A phenylalanine on a helix lies at the heart of the site on the target, a bacterial DUF6922 domain-containing protein, with hydrophobic, polar and charged residues around it. The binder is a nanobody, numbered sequentially rather than by an antibody scheme. All structures are computed, and every statement about binding rests on a prediction for the interface, not on a measurement.

Target sequence: MNILPENLNTLFWDINVQNFDPADYPEYTISRILEYGDENAFAWLKANFSENQIARVIKTNKQLSKKSSNFWAIVYKIPANEIASLTNNVSAV

Starting nanobody: EVQLVESGGGLVQPGGSLTLSCAASGFTFSDYPMAWYRQAPGKKRELVAGIFDDGRTLYMDSVKGRFTISRDNAKNSVYLQMNSLRAEDTAVYYCATSLDDDGYYEIVWGQGTLVTVSS

The predicted pose of the binder on its target:
């Protein structure tokens, strides 16, 4: 049973965290922590999800802000053209 | 023109300290994240520390507790305070940011500054 650490509850304001298993909702959990988490939240994320899962969310999740996407692109050395939230309508032409 | 210029590298003995600086120009510095990377000879460039525009920080495990990243938006500068230096910290250190230029996005690197930790 995976339990969300209590100090992370404020990141998940829209759910009942008592019944929440982060492993069942990997994209939701990862994106919330990438967007709003501090270093402790990110450490927990890395302990509970693979680097591939985290990188996939960075690339594909369109709900990440540009500020967060910019930061995680630096951290994971991901080209901007591979990150959905950074490739707005310009690239389709 | 966007520029990142690192300084403060040098030769230091194990256990010593250095402060690296990165002066940024050509963009609205306060709106963007900054990071320090390093590259030792024969190795891939690796993240050392990052700092969000709002001041949240991230460190690699090997430097946590020894290195501190900070920023001064009034001076368009980011810093890396390096304490308790070890031989394995020897590398060229690079400042980086990630810019959004009207739908085009790129990672911008500085020239690097060499840190050598040797007895």
């Amino acid at each position: 049973m995976n339990i969300l650490p209590e100090n992370l509850n404020t990141l998940f304001w829209d759910i009942n965290v008592q019944n929440f298993d982060p492993a069942d909702y990997p994209e939701y959990t990862i994106s919330r922590i990438l967007e709003y988490g501090d270093e402790n939240a990110f450490a927990w994320l890395k302990a509970n999800f693979s680097e591939n899962q985290i990188a996939r969310v960075i690339k594909t999740n369109k709900q990440l802000s540009k500020k967060s996407s910019n930061f995680w692109a630096i951290v994971y050395k991901i080209p901007a053209n591979e990150i959905a939230s950074l490739t707005n309508n310009v690239s389709a032409v | 023109e966007v520029q990142l210029v690192e300084s403060g590298g040098g030769l230091v003995q194990p256990g010593g300290s250095l402060t690296l600086s990165c002066a940024a120009s050509g963009f609205t510095f306060s709106d963007y994240p900054m990071a320090w990377y390093r590259q030792a000879p024969g190795k891939k460039r690796e993240l050392v520390a990052g700092i969000f525009d709002d001041g949240r920080t991230l460190y690699m495990d090997s430097v946590k507790g020894r290195f501190t990243i900070s920023r001064d938006n009034a001076k368009n500068s980011v810093y890396l305070q390096m304490n308790s230096l070890r031989a394995e910290d020897t590398a060229v250190y690079y400042c980086a940011t990630s810019l959004d230029d009207d739908g085009y996005y790129e990672i911008v690197w500085g020239q690097g500054t060499l840190v050598t930790v040797s007895s």

That phenylalanine, target Phe71, meets binder Pro33, Phe52 and Leu58 in the starting model. Each candidate is compared with the baseline, the best design up to that point.

Y32N, in CDR1, is expected to hurt. Binder Tyr32 only grazes target Asn70, yet the asparagine variant cannot be placed reliably on the target. So slight a contact does not explain the loss.

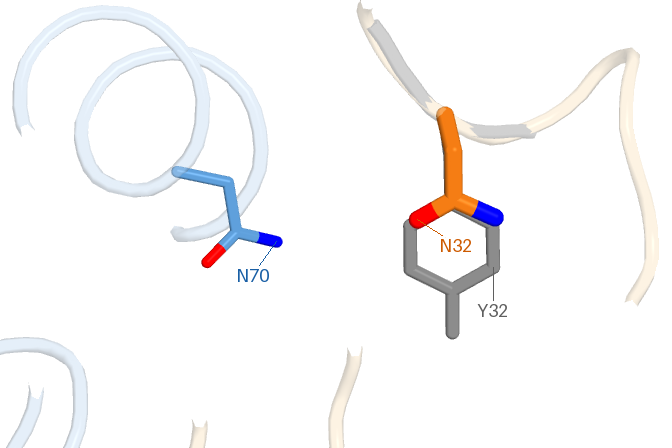
Y32N beside target Asn70, with the old side chain gray, the new one orange and target residues blue. Each close-up shows one of several predicted models, with close polar atoms joined by dashes; a bond that most other predictions lack is treated as absent in the text.

R56G/S98L gives a predicted loss. In the baseline, CDR2 Arg56 hydrogen-bonds to the backbone of target Glu35 and Gly37, while CDR3 Ser98 rests against target Asn70 and Ile74. Glycine cannot supply those side-chain bonds, but the candidate has no dependable binding geometry and either substitution could be responsible.

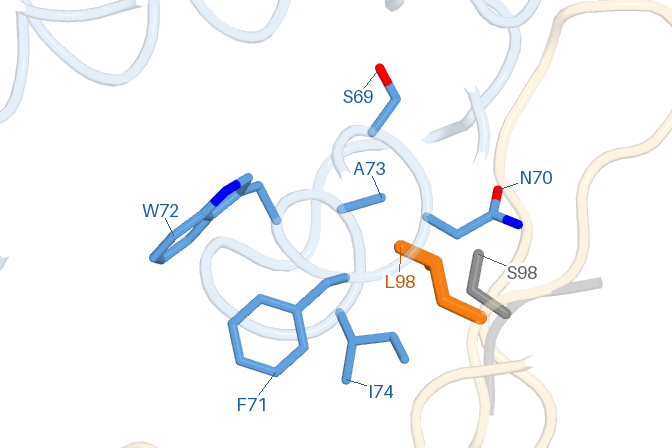
S98L laid onto the baseline pose, with target residues Ser69 to Ile74.

With S98L/Y105R, both in CDR3, the modelled interaction gets weaker. Besides enlarging Ser98, the pair removes a ring that lies against target Asn70, Ala80 and Leu86. Arginine may suit this partly hydrophobic patch poorly, although the new arrangement is too uncertain to show it.

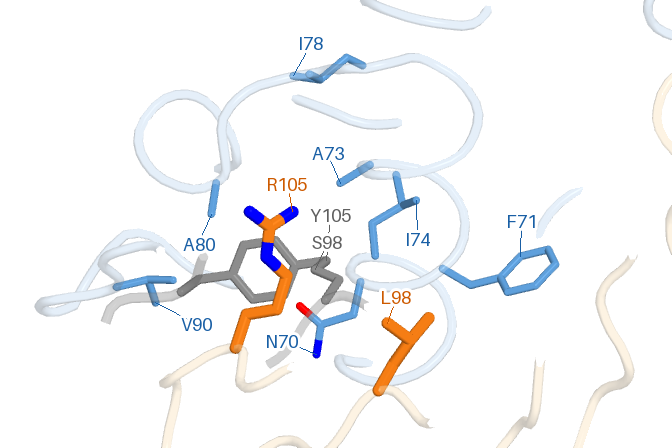
S98L/Y105R with target residues including Asn70, Ile74 and Ala80.

P33R/Y105R is predicted to destabilize the complex. The same tyrosine is removed, and a long, charged side chain replaces the compact CDR1 proline that fits against target Asn70 and Phe71. No trustworthy pose emerges, and the starting design remains the baseline.

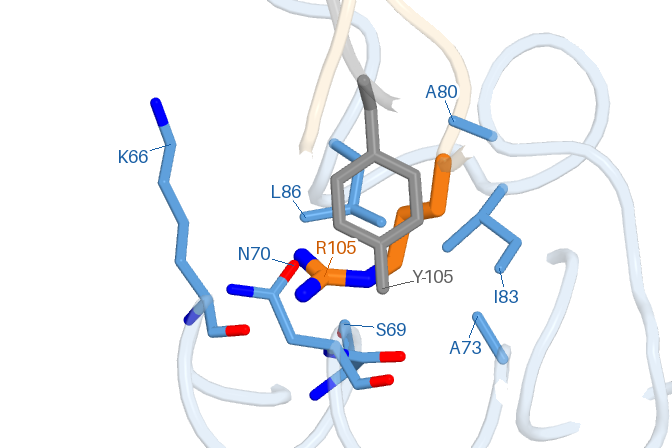
Y105R overlaid on the baseline pose, near target Lys66, Asn70, Ala80 and Leu86.

F52M/I107E produces a large predicted gain. In CDR2, Met52 keeps the phenylalanine's contact with target Phe71 but gives up Trp72. In CDR3, Ile107 only brushes target Ala73, Ile74 and Lys77, whereas Glu107 forms a salt bridge with that lysine. Binder Tyr59 also gains contact with target Glu39, while binder Tyr37 and Ser98 lose some packing. Charge pairing is a plausible contributor, but neither substitution is tested alone. Both are carried forward.

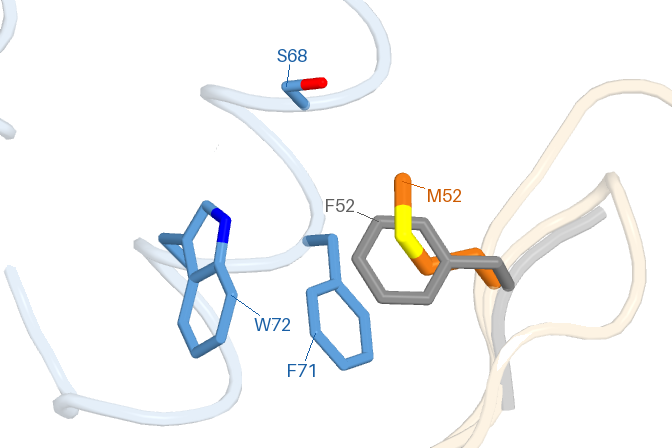
F52M with target Ser68, Phe71 and Trp72.

M52T is predicted to be harmless, though no improvement. Threonine touches target Phe71 as methionine does, suggesting that this contact does not need a large side chain. The baseline keeps Met52.

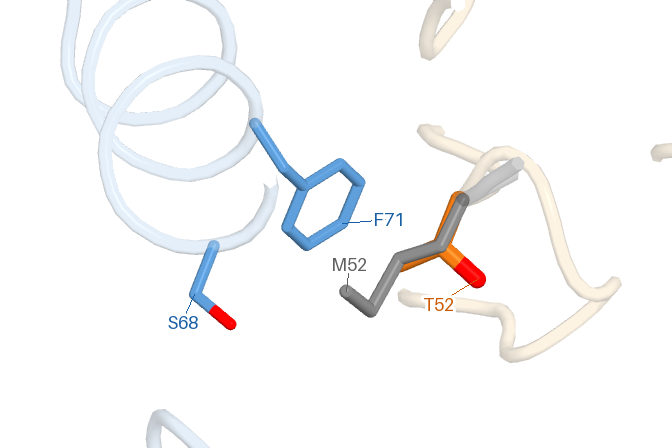
M52T beside target Ser68 and Phe71.

Y59H, in CDR2, is expected to help. Tyrosine simply leans against target Glu39, but histidine hydrogen-bonds to it through both backbone and side chain. Giving the carboxylate polar partners probably accounts for the gain, and His59 joins the baseline.

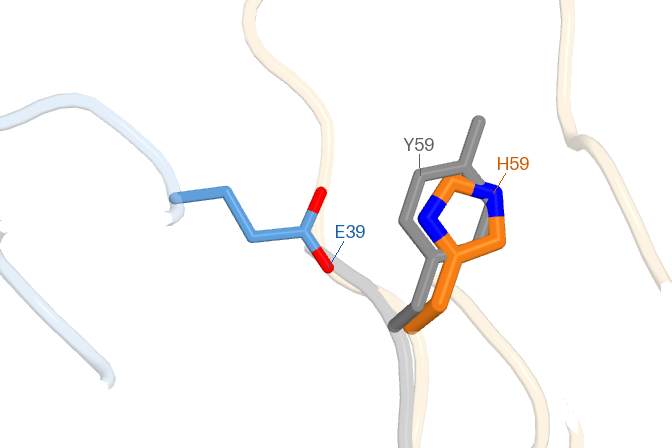
Y59H with target Glu39.

G103V, in CDR3, is predicted to be harmful. Glycine makes only glancing contact with target Leu86 and Val90, and valine finds no consistent partner. The contacts say little here; a branched residue may restrict a loop shape that glycine allows.

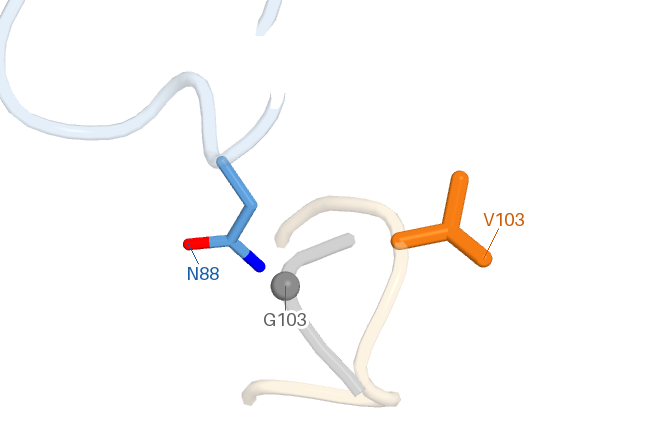
G103V near target Asn88.

A predicted loss follows from P33S. In this baseline the proline sits against target Asn70, Phe71 and Ile74, of which serine retains only Phe71. Framework Tyr37 also loses its hydrogen bond to the backbone of target Val75. The rigid, nonpolar ring seems to help seat the nanobody on this helix.

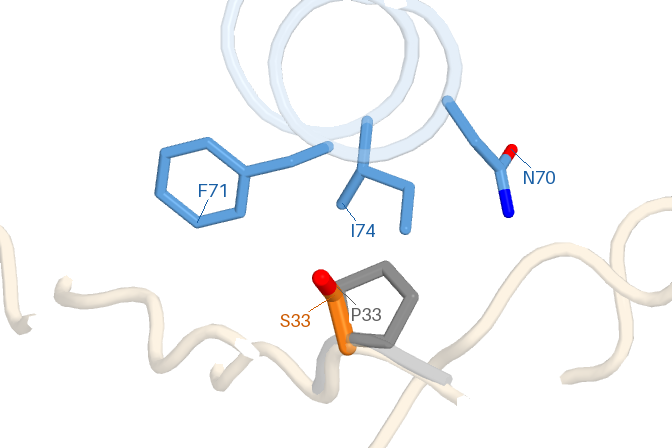
P33S with target Asn70, Phe71 and Ile74.

T57H/H59R, both in CDR2, leaves the modelled interaction about the same. Arg59 keeps the backbone hydrogen bond to target Glu39 and forms a salt bridge with it, but His57 loses the threonine's hydrogen bond to that glutamate. The effects may cancel, and neither substitution is retained.

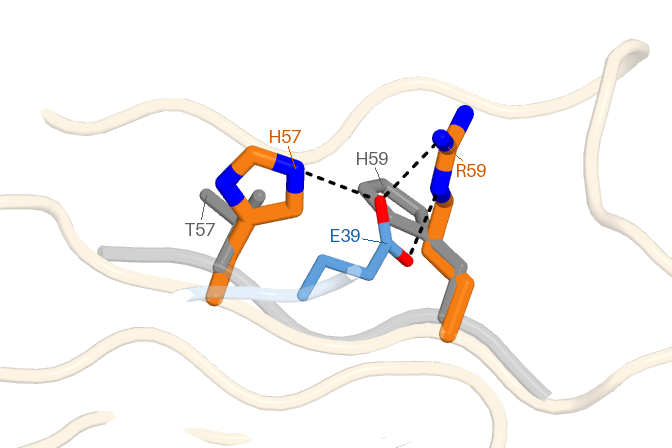
T57H/H59R around target Glu39.

T57N/S98Y is expected to hurt. Tyr98 reaches further than serine, adding contacts with target Ala73, Ile78 and Ala80 and a hydrogen bond to the Ile78 backbone. However, it gives up the side-chain bond to target Asn70, binder Asn57 scarcely reaches target Glu39, and binder Tyr37 loses its bond to target Val75. The extra packing apparently does not make up for these polar losses, though the two substitutions cannot be separated.

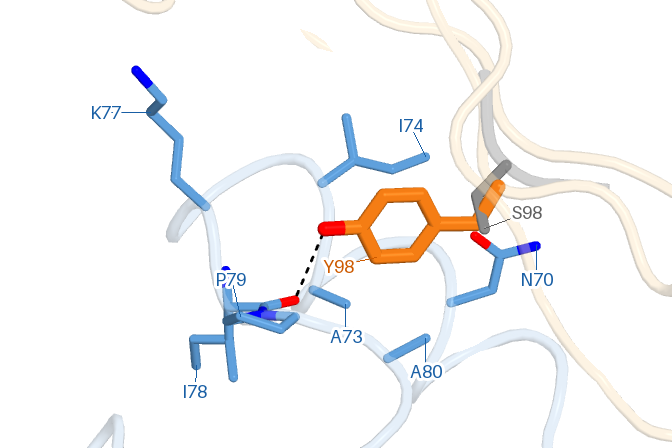
S98Y among target residues including Asn70, Ala73, Ile74, Ile78 and Ala80.

Y105T makes the modelled interaction much weaker. Tyrosine spans target Asn70, Ala80 and Leu86, while threonine reaches only Ala80, and binder Ser98 loses its side-chain bond to Asn70. A salt bridge gained between binder Asp100 and target Lys66 does not compensate. The patch appears to need the breadth of a ring.

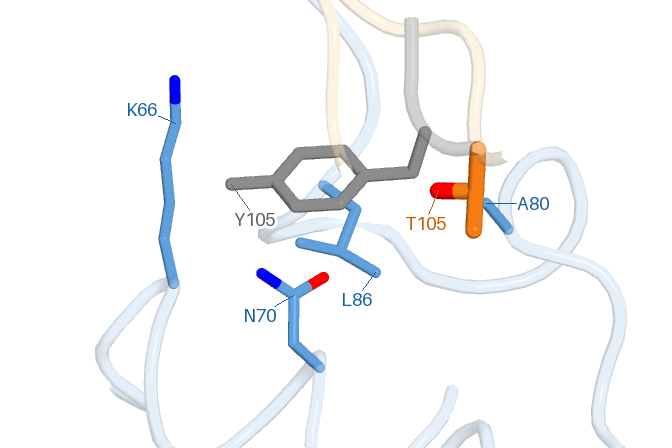
Y105T with target Lys66, Asn70, Ala80 and Leu86.

The CDR2 pair I51R/L58R is predicted to destabilize the complex. Position 51 stays marginal to target Phe71 with either residue. Binder Leu58 nestles against target Phe42, Trp72 and Val75; arginine trades Trp72 for Tyr76 and brings a positive charge close to target Lys46. Binder Arg56 rearranges its hydrogen bonds, and the bond from binder Tyr37 to target Val75 is lost. Repulsion and a charge in a hydrophobic patch are likely costs, although I51R may contribute.

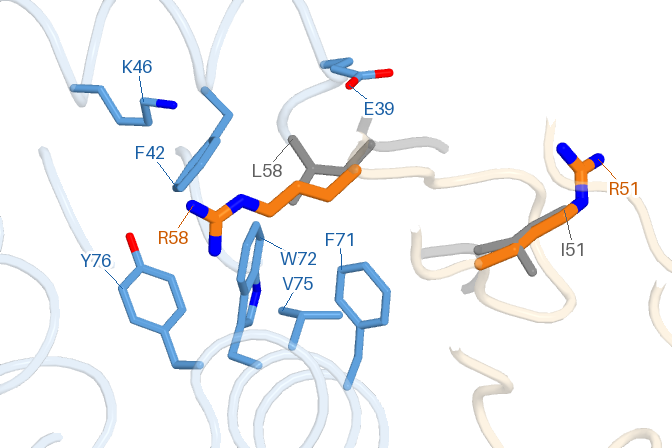
I51R/L58R with target residues including Phe42, Lys46, Phe71, Trp72 and Val75.

Y105H gives a predicted loss. Histidine preserves the contacts with target Ala80 and Leu86 but not Asn70. Binder Ser98 loses its backbone bond to Asn70 and its packing against target Ile74, which other binder residues now touch. A smaller ring may do part of the tyrosine's job, consistent with a milder penalty than threonine incurs.

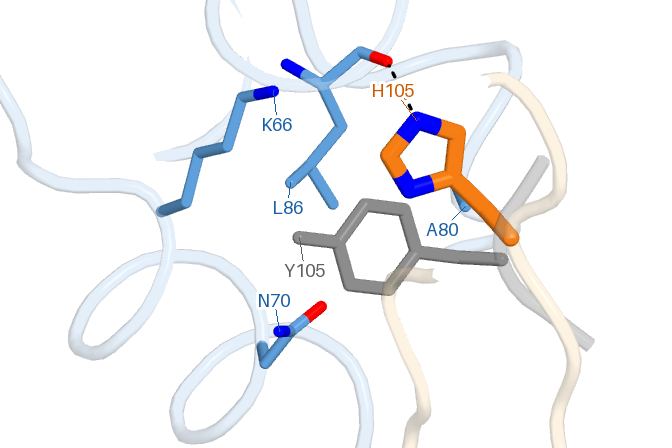
Y105H beside target Lys66, Asn70, Ala80 and Leu86.

M52R is predicted to stabilize the complex. Arginine still lies against target Phe71 and adds hydrogen bonds to target Ser68 and the Leu34 backbone. Its long stem and polar tip probably provide a combination that methionine and threonine cannot. Binder Pro33 loses contact with target Ile74, so that contact seems dispensable. Arg52 enters the baseline.

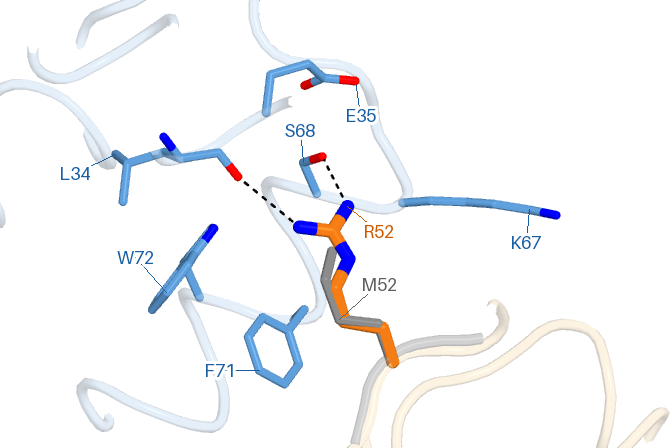
M52R with target residues including Leu34, Ser68 and Phe71.

P33R/Y105R, applied to this baseline, brings a large predicted loss. It removes the proline's contacts with target Asn70 and Phe71 and the tyrosine's with Asn70 and Leu86, and the candidate has no reliable placement. This agrees with the sensitivity of both positions to single substitutions.

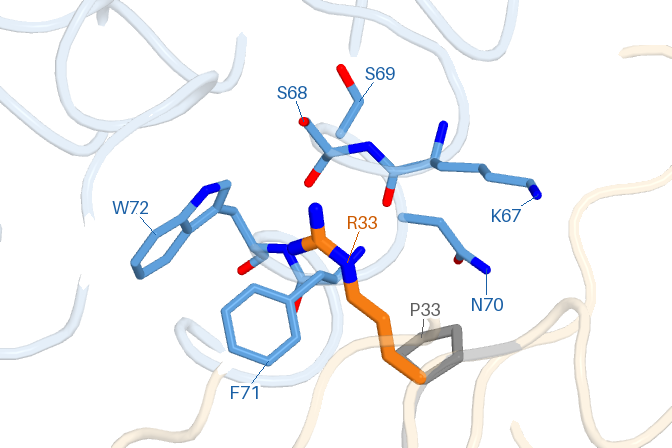
P33R laid onto the baseline pose, with target residues Lys67 to Trp72.

The best design overall carries F52R/Y59H/I107E, a large predicted gain over the start, and its interface is modelled with confidence.

Final nanobody: EVQLVESGGGLVQPGGSLTLSCAASGFTFSDYPMAWYRQAPGKKRELVAGIRDDGRTLHMDSVKGRFTISRDNAKNSVYLQMNSLRAEDTAVYYCATSLDDDGYYEEVWGQGTLVTVSS

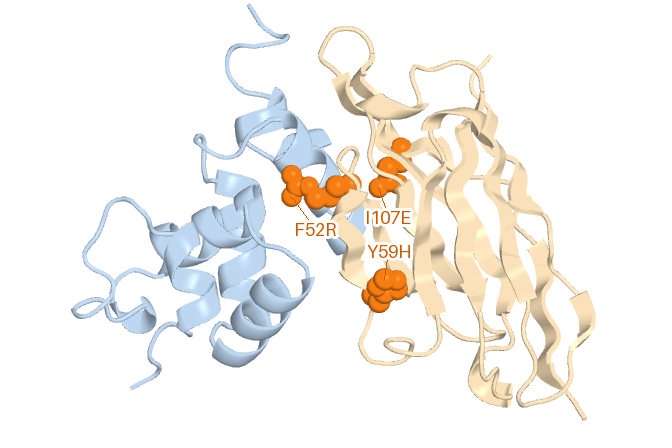
The whole final complex, with the target pale blue, the binder pale orange and the side chains that differ from the start as orange spheres.

The predictions favor a binder that covers the hydrophobic surface around target Phe71 and hydrogen-bonds to its rim. On the binder, the packing comes from a compact Pro33, aliphatic Leu47 and Leu58, and a broad aromatic Tyr105. Binder Arg52 and Arg56 reach the target backbone from Leu34 to Gly37, and binder Asp53 pairs with target Lys67. Target Glu39 is well served by hydrogen-bond donors at binder positions 57 and 59, target Asn70 by a small polar residue at 98, and the backbone of target Ile74 and Val75 by framework Tyr37. Glutamate at binder position 107 is less firmly supported, since it is never tested alone and its salt bridge is not among the final contacts.

The predictions disfavor shrinking binder Tyr105 and the replacements tried for Tyr32, Pro33 and Gly103. On the weaker evidence of paired substitutions, they also argue against bulk at position 98, removal of the Arg56 side chain, and a positive charge at position 58 beside target Lys46.